The binder covers a surface made mostly of β-strands on a SoxZ domain-containing sulphur oxidation protein from Methylobacterium. Along one of these strands, arginines alternate with hydrophobic residues, and neighbouring strands and loops complete the site.

Target sequence: MGGSRLTAASFASLDPTCKSLGPMTISLIEAPHDGRVQTGQGREYPSFSLFNARAHCNARKQPATFVFYTPAPGYTGQDEFMLELVDPAGNVGRARFRVTVR

Starting binder, a 122-residue nanobody: EVQLLESGGGEVQPGGSLRLSCAASGSTSGIIVNSWYRQAPGKQREWVSTIDVDGYLSYAESVKGRFTISRDNAKNTLYLQMSSLRAEDTAVYYCAREVYYSGNPYDFTLYWGQGTLVTVKP

Computed backbone of the complex, before any changes:
């Protein structure tokens, strides 16, 4: 839906006992063409892989950094953006998001 | 480049069943993780189920025992078999695909489909 905010991702930075290590630091590298990106803090189920020591943390909502995407009012079609992610330990990566707006 | 198209939504009576499909077009290189999410009107998106690259399955507590995720790699299609449906399962269901290109878990592309509506009649 044009104008409706989508939760595009959430990131939980946890130790193996499910204690939060702090928020993800997020920078916008490539802005969306027809929308805007915001971040926030909240709680959400993590999605650690089954072999990750933190997989058991997926069973409960944990502190997380959220990424929200809001398309411009009336926009339909494809949009994309790219973020730089830095976790509390200093690991850095780049994540691209492709969204379809109805 | 990948595009995701969900289908299979519709209206169903409580206790009924639906199978959702998510066809992916295009080809990808990399490690692929497939998930279903849902969003009820006025609520935050919530995770439903994931199948990882090794085929390990995980489910939200609210759907365990009722929903089954699966995939057909030859058809590049993800499925969600939903049974014993309840009014609280009413939502737009989205498929998501994460593609990892390196050993760095923060280097990925995340694709979202546009969703398919499931309505469980009162």

Structures and outcomes alike are computed rather than measured, with each change in binding reflecting how a structure prediction model rates that variant's interface. Numbering runs sequentially along each chain and follows no antibody scheme.

In the starting model, the binder's CDR3 and the framework just after it, from Tyr106 to Trp112, pair backbone to backbone with the target strand from Arg94 to Arg98. Each candidate is made from, and compared with, the reference: the best design so far, initially the starting binder.

## Candidate 1: T28V

Once T28V is made, the predicted interaction with the target is preserved as in the reference. The replacement exchanges a hydroxyl for a methyl in CDR1, where neither threonine nor valine keeps a contact with the target. Thr28 stays.

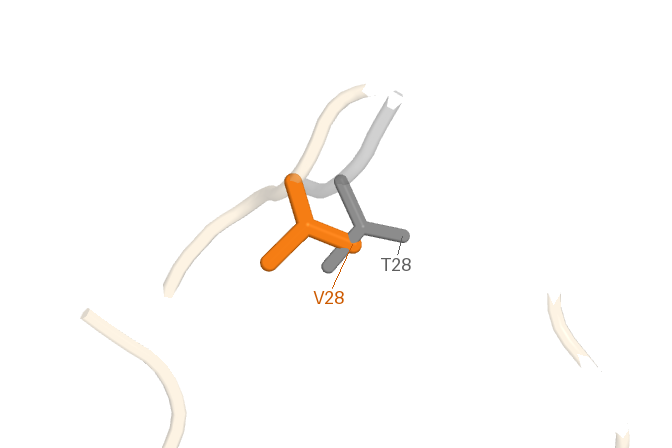
T28V has no target residue near enough to draw; close-ups show the old side chain in gray, the new one in orange and any target residues in blue. Dashes in these pictures mark polar contacts in a single prediction; the discussion ignores those that don't recur across predictions.

## Candidate 2: Y101H

With Y101H, computed binding comes out stronger than for the reference. Neither tyrosine nor the smaller histidine holds a contact with the target from this CDR3 position, but binder Thr109 now rests against target Arg98. The benefit may therefore be indirect, through the way the loop settles. This candidate becomes the reference.

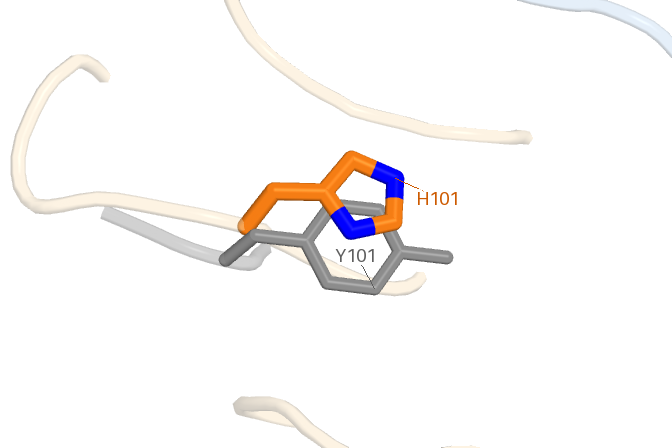
Y101H in CDR3, with no target residue close enough to appear.

## Candidate 3: E98K

With the reference as the baseline, E98K raises predicted affinity for the target. Binder position 98, in CDR3, has no lasting target contact before or after, so contacts do not explain the gain. Reversing the charge might alter the loop's own conformational preferences. The new reference carries Y101H and E98K.

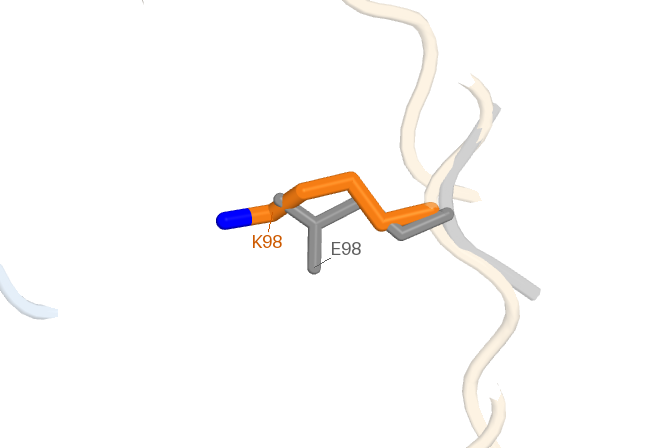
The binder's E98K replacement, too far from the target for any of its residues to be drawn.

## Candidate 4: V53I

For binding to the target, V53I is predicted to be neutral. Isoleucine adds a carbon to this CDR2 side chain but, like valine, finds no consistent partner on the target. The reference keeps Val53.

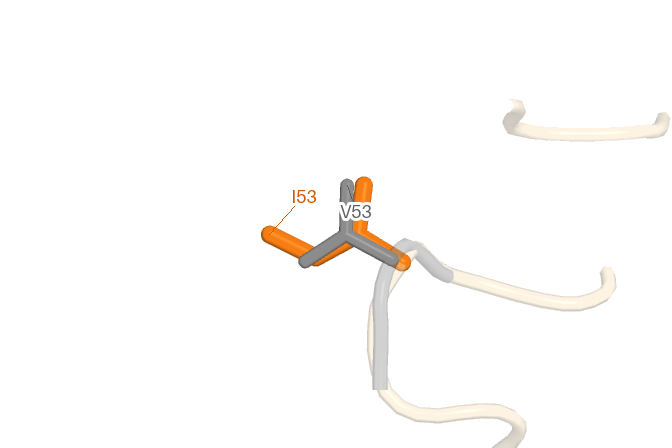
V53I in CDR2, with no target residue within drawing range.

## Candidate 5: Y56V

Following Y56V, the modelled complex is about as stable as the reference. Binder Tyr56, in CDR2, lies against Phe51 in a target loop, whereas the shorter valine only grazes it. Giving up most of this aromatic contact has no clear cost, which suggests that it contributes little. Tyr56 stays.

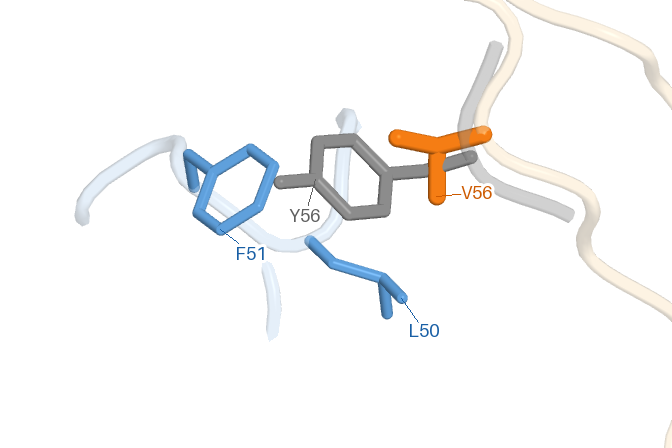
Y56V beside target Leu50 and Phe51.

## Candidate 6: V53S

Once V53S is made, the computed interaction remains at about the reference level. The small, polar serine engages the target no more than valine does. Taken with the isoleucine result, this suggests a position tolerant of modest changes in size and polarity. The replacement is not kept.

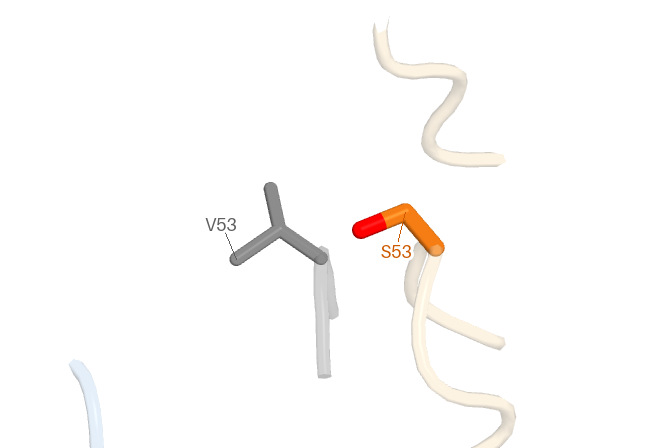
V53S, with no target residue near enough to show.

## Candidate 7: T109Q

With T109Q, predicted binding comes out weaker than for the reference. Binder Thr109 sits in the paired stretch of CDR3, against target Arg96 and Arg98. Glutamine trades that packing for a hydrogen bond to Arg98. A short, β-branched side chain suits a strand, and the new bond apparently does not make up for losing its fit. Thr109 stays.

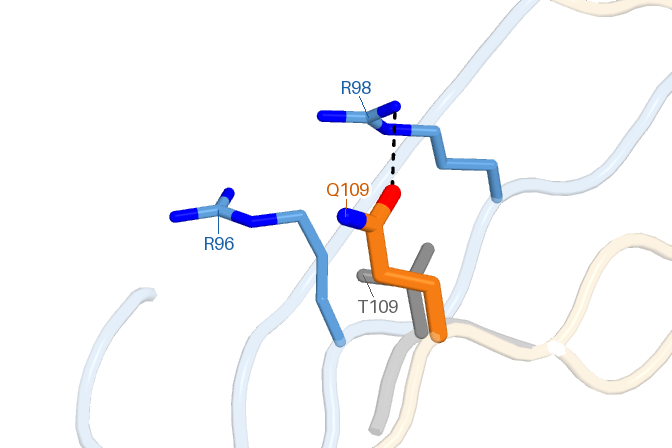
T109Q with target Arg96 and Arg98.

## Candidate 8: D107T

Relative to the reference, D107T lowers expected affinity for the target. Aspartate and threonine at this CDR3 position each hydrogen-bond to the backbone of target Arg94, and the candidate even gains packing and a salt bridge between binder Glu1 and target Arg98. The contacts thus leave the loss unexplained, although aspartate's negative charge may suit this arginine-rich strand. Asp107 is retained.

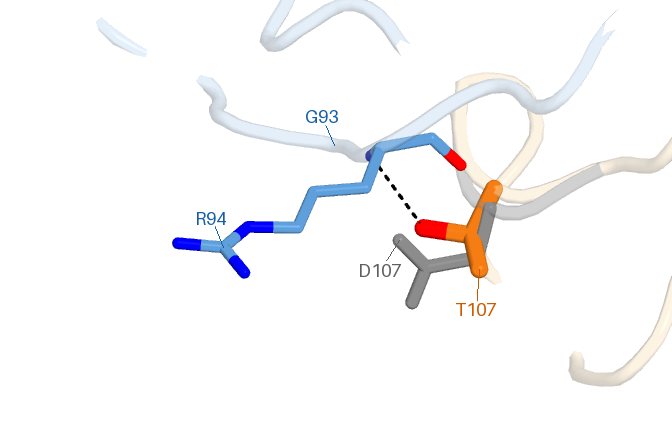
D107T next to target Gly93 and Arg94.

## Candidate 9: Y100F

For modelled binding to the target, Y100F is neutral. The replacement removes the hydroxyl from binder Tyr100 in CDR3, and the ring makes no persistent target contact with or without it. The reference is unchanged.

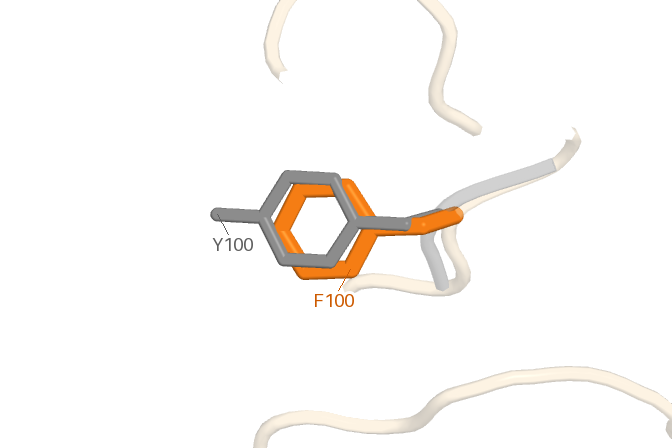
The binder's Y100F replacement, with no target residue close enough to include.

## Candidate 10: T109A

Following T109A, the complex is predicted to be less stable than the reference. Where binder Thr109 leans on target Arg96 and Arg98, alanine merely brushes Arg96. Both a longer and a shorter side chain fall behind here, which points to threonine's size and branching as the useful features. Thr109 stays.

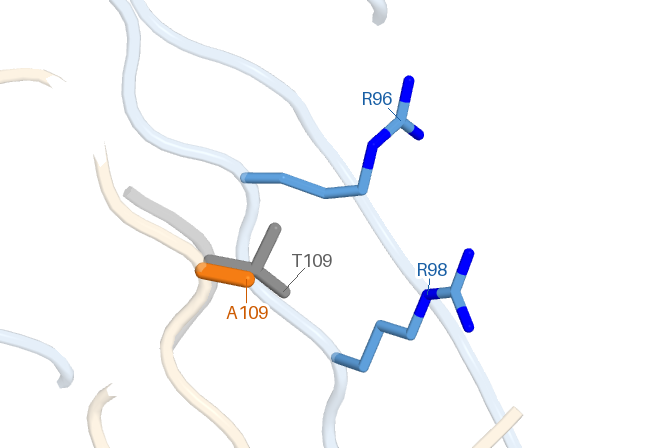
T109A alongside target Arg96 and Arg98.

## Candidate 11: V33T

Once V33T is made, the modelled interaction is much the same as in the reference. Threonine keeps valine's branched shape while adding polarity to CDR1, and neither residue is in regular contact with the target. The replacement is not carried forward.

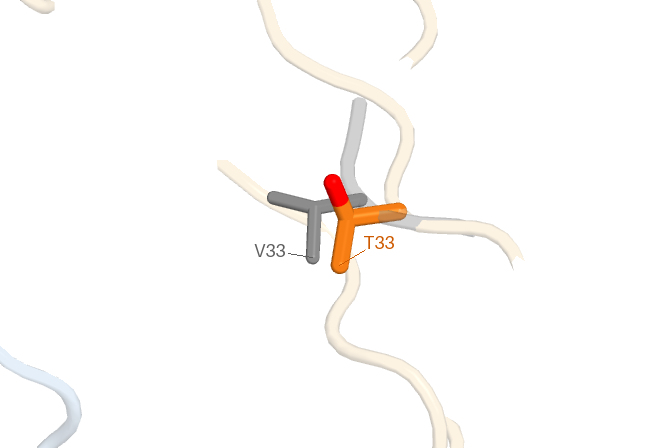
V33T in CDR1, where no target residue lies near enough to be drawn.

## Candidate 12: Y56F

With Y56F, computed binding comes out about equal to the reference. Phenylalanine meets target Phe51 as binder Tyr56 does, so the hydroxyl appears dispensable. This agrees with the valine result in suggesting an undemanding contact. The reference keeps tyrosine.

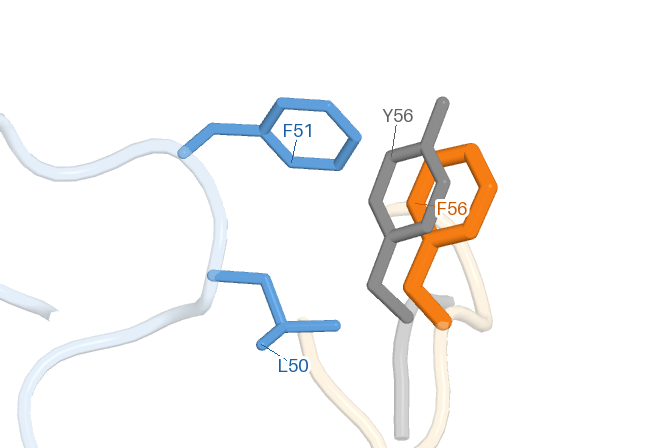
Y56F near target Leu50 and Phe51.

## Candidate 13: F108W

Against the reference, F108W sharply lowers predicted affinity. Binder Phe108, in CDR3, nestles among target Phe11, Leu85, Ala95 and Phe97, while its backbone hydrogen-bonds to those of target Arg94 and Arg96. Tryptophan loses the Leu85 contact and the bond to Arg94, keeping the rest. Its larger ring probably fits this hydrophobic patch poorly and disturbs the strand pairing. Phe108 stays.

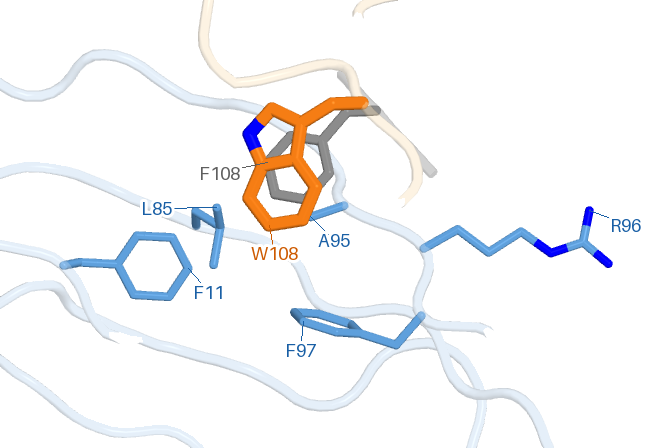
F108W among target Phe11, Leu85, Ala95, Arg96 and Phe97.

## Candidate 14: F108Y

For binding to the target, F108Y is predicted to be detrimental. Backbone pairing with target Arg94 and Arg96 survives, as does packing against Ala95, but the contacts with Phe11, Leu85 and Phe97 disappear. A hydroxyl is costly to bury among nonpolar groups, which may keep the ring from seating fully. The replacement is set aside.

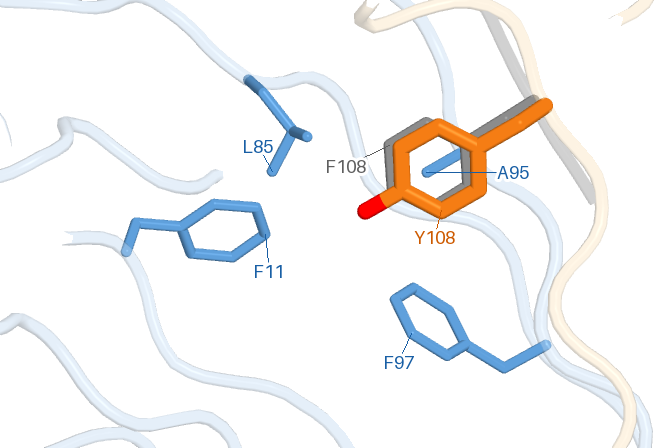
F108Y with target Phe11, Leu85, Ala95 and Phe97.

## Candidate 15: L110I

Following L110I, the computed complex is about as stable as the reference. Either isomer at this CDR3 position pairs with the backbone of target Arg96 and Arg98 and lies against Phe97. Elsewhere, binder Arg45 gains contact with target Ala9 and a hydrogen bond to Ser10, and binder Tyr94 meets target Leu6, while binder Phe108 loses touch with target Phe97. These shifts bring no clear net benefit, and Leu110 stays.

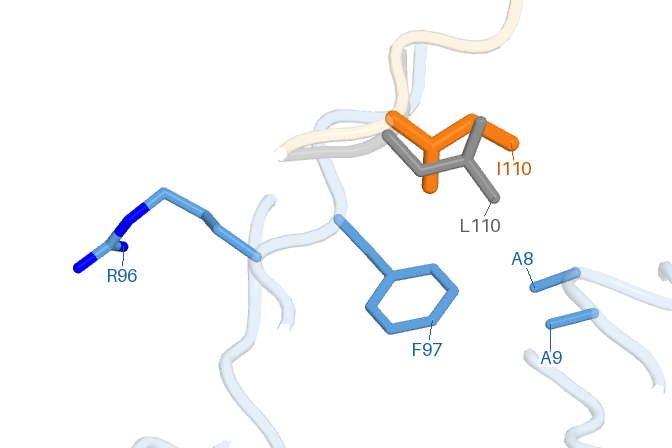
L110I with target Ala8, Ala9, Arg96 and Phe97.

## Candidate 16: F108N

Once F108N is made, the predicted interaction is severely undermined. The model cannot place this candidate on the target reliably, so no contacts can be assigned to the asparagine. A small polar amide is presumably a poor substitute for the ring that fills the space among target Phe11, Leu85, Ala95 and Phe97. The reference stands.

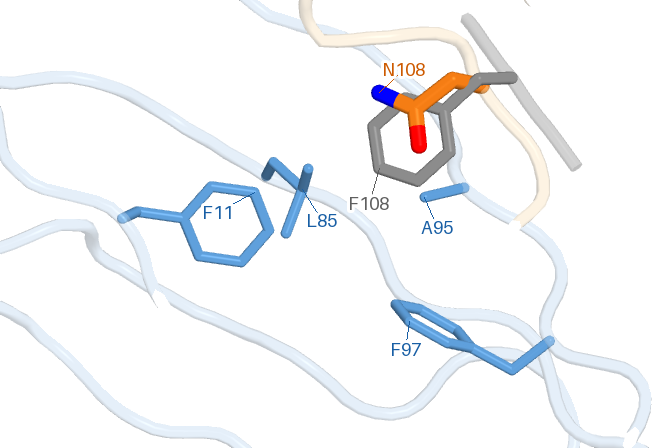
F108N laid onto the reference pose, with target Phe11, Leu85, Ala95 and Phe97.

## Candidate 17: F108S

With F108S, modelled binding comes out far weaker than for the reference. The binder's placement is again too uncertain for its contacts to be described. Serine offers little nonpolar surface, and the likely cause is the loss of phenylalanine's packing in the target's hydrophobic patch. Phe108 is retained.

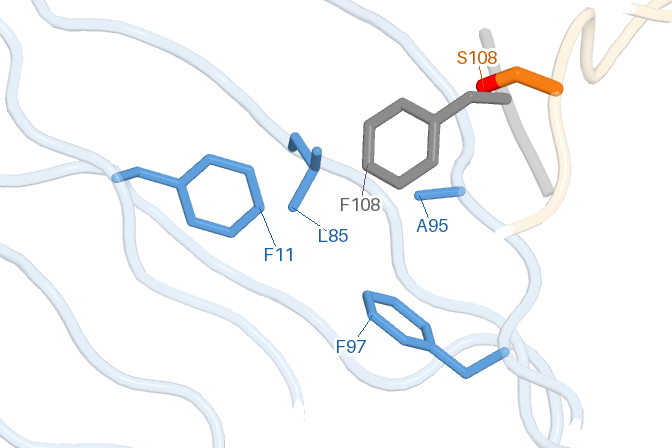
F108S superimposed on the reference pose, beside target Phe11, Leu85, Ala95 and Phe97.

## The best design

The best design carries Y101H and E98K, and its predicted binding is far stronger than that of the starting binder.

Final sequence: EVQLLESGGGEVQPGGSLRLSCAASGSTSGIIVNSWYRQAPGKQREWVSTIDVDGYLSYAESVKGRFTISRDNAKNTLYLQMSSLRAEDTAVYYCARKVYHSGNPYDFTLYWGQGTLVTVKP

Its interface is modelled with confidence and keeps the strand pairing. New contacts relative to the start include binder Phe108 with target Phe97, binder Trp112 with target Leu6 and Thr100, and a salt bridge from binder Arg45 to target Glu44. Binder Glu1 no longer engages target Arg98, nor binder Tyr56 target Leu50.

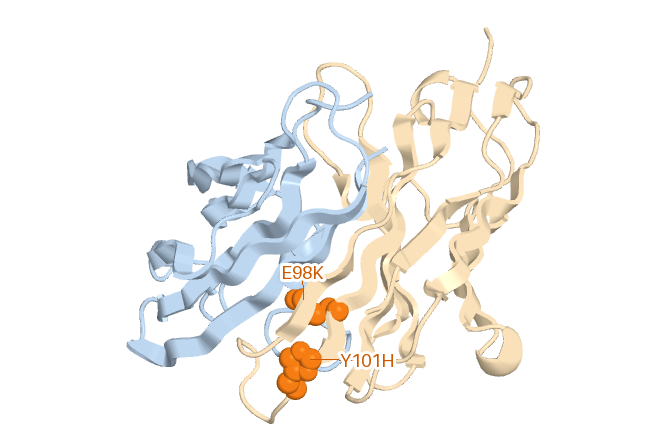
The whole final complex, with the target in pale blue, the binder in pale orange and its changed side chains, Lys98 and His101, as orange spheres.

## What this target wants from a binder

The predictions favor a binder that lays a strand along target Arg94 to Thr100, paired through the backbones of binder Tyr106, Phe108, Leu110 and Trp112. Tyr106 and Trp112 also pack broadly against the target, though no candidate tests them. The most demanding position tested is binder 108, which calls for phenylalanine against target Phe11, Leu85, Ala95 and Phe97. An added hydroxyl is unfavorable there, and a bulkier ring or a small polar side chain much more so.

On either side, the predictions favor aspartate over threonine at binder 107, and threonine over glutamine or alanine at 109, where it rests on the target's arginines. Position 110 accepts leucine or isoleucine. Away from direct contact, lysine at binder 98 and histidine at 101 are preferred, apparently for indirect reasons, while the replacements tried at binder 28, 33, 53, 56 and 100 make little difference. Above all, the predictions argue against giving up close side-chain packing along the paired strand, even in exchange for a new hydrogen bond.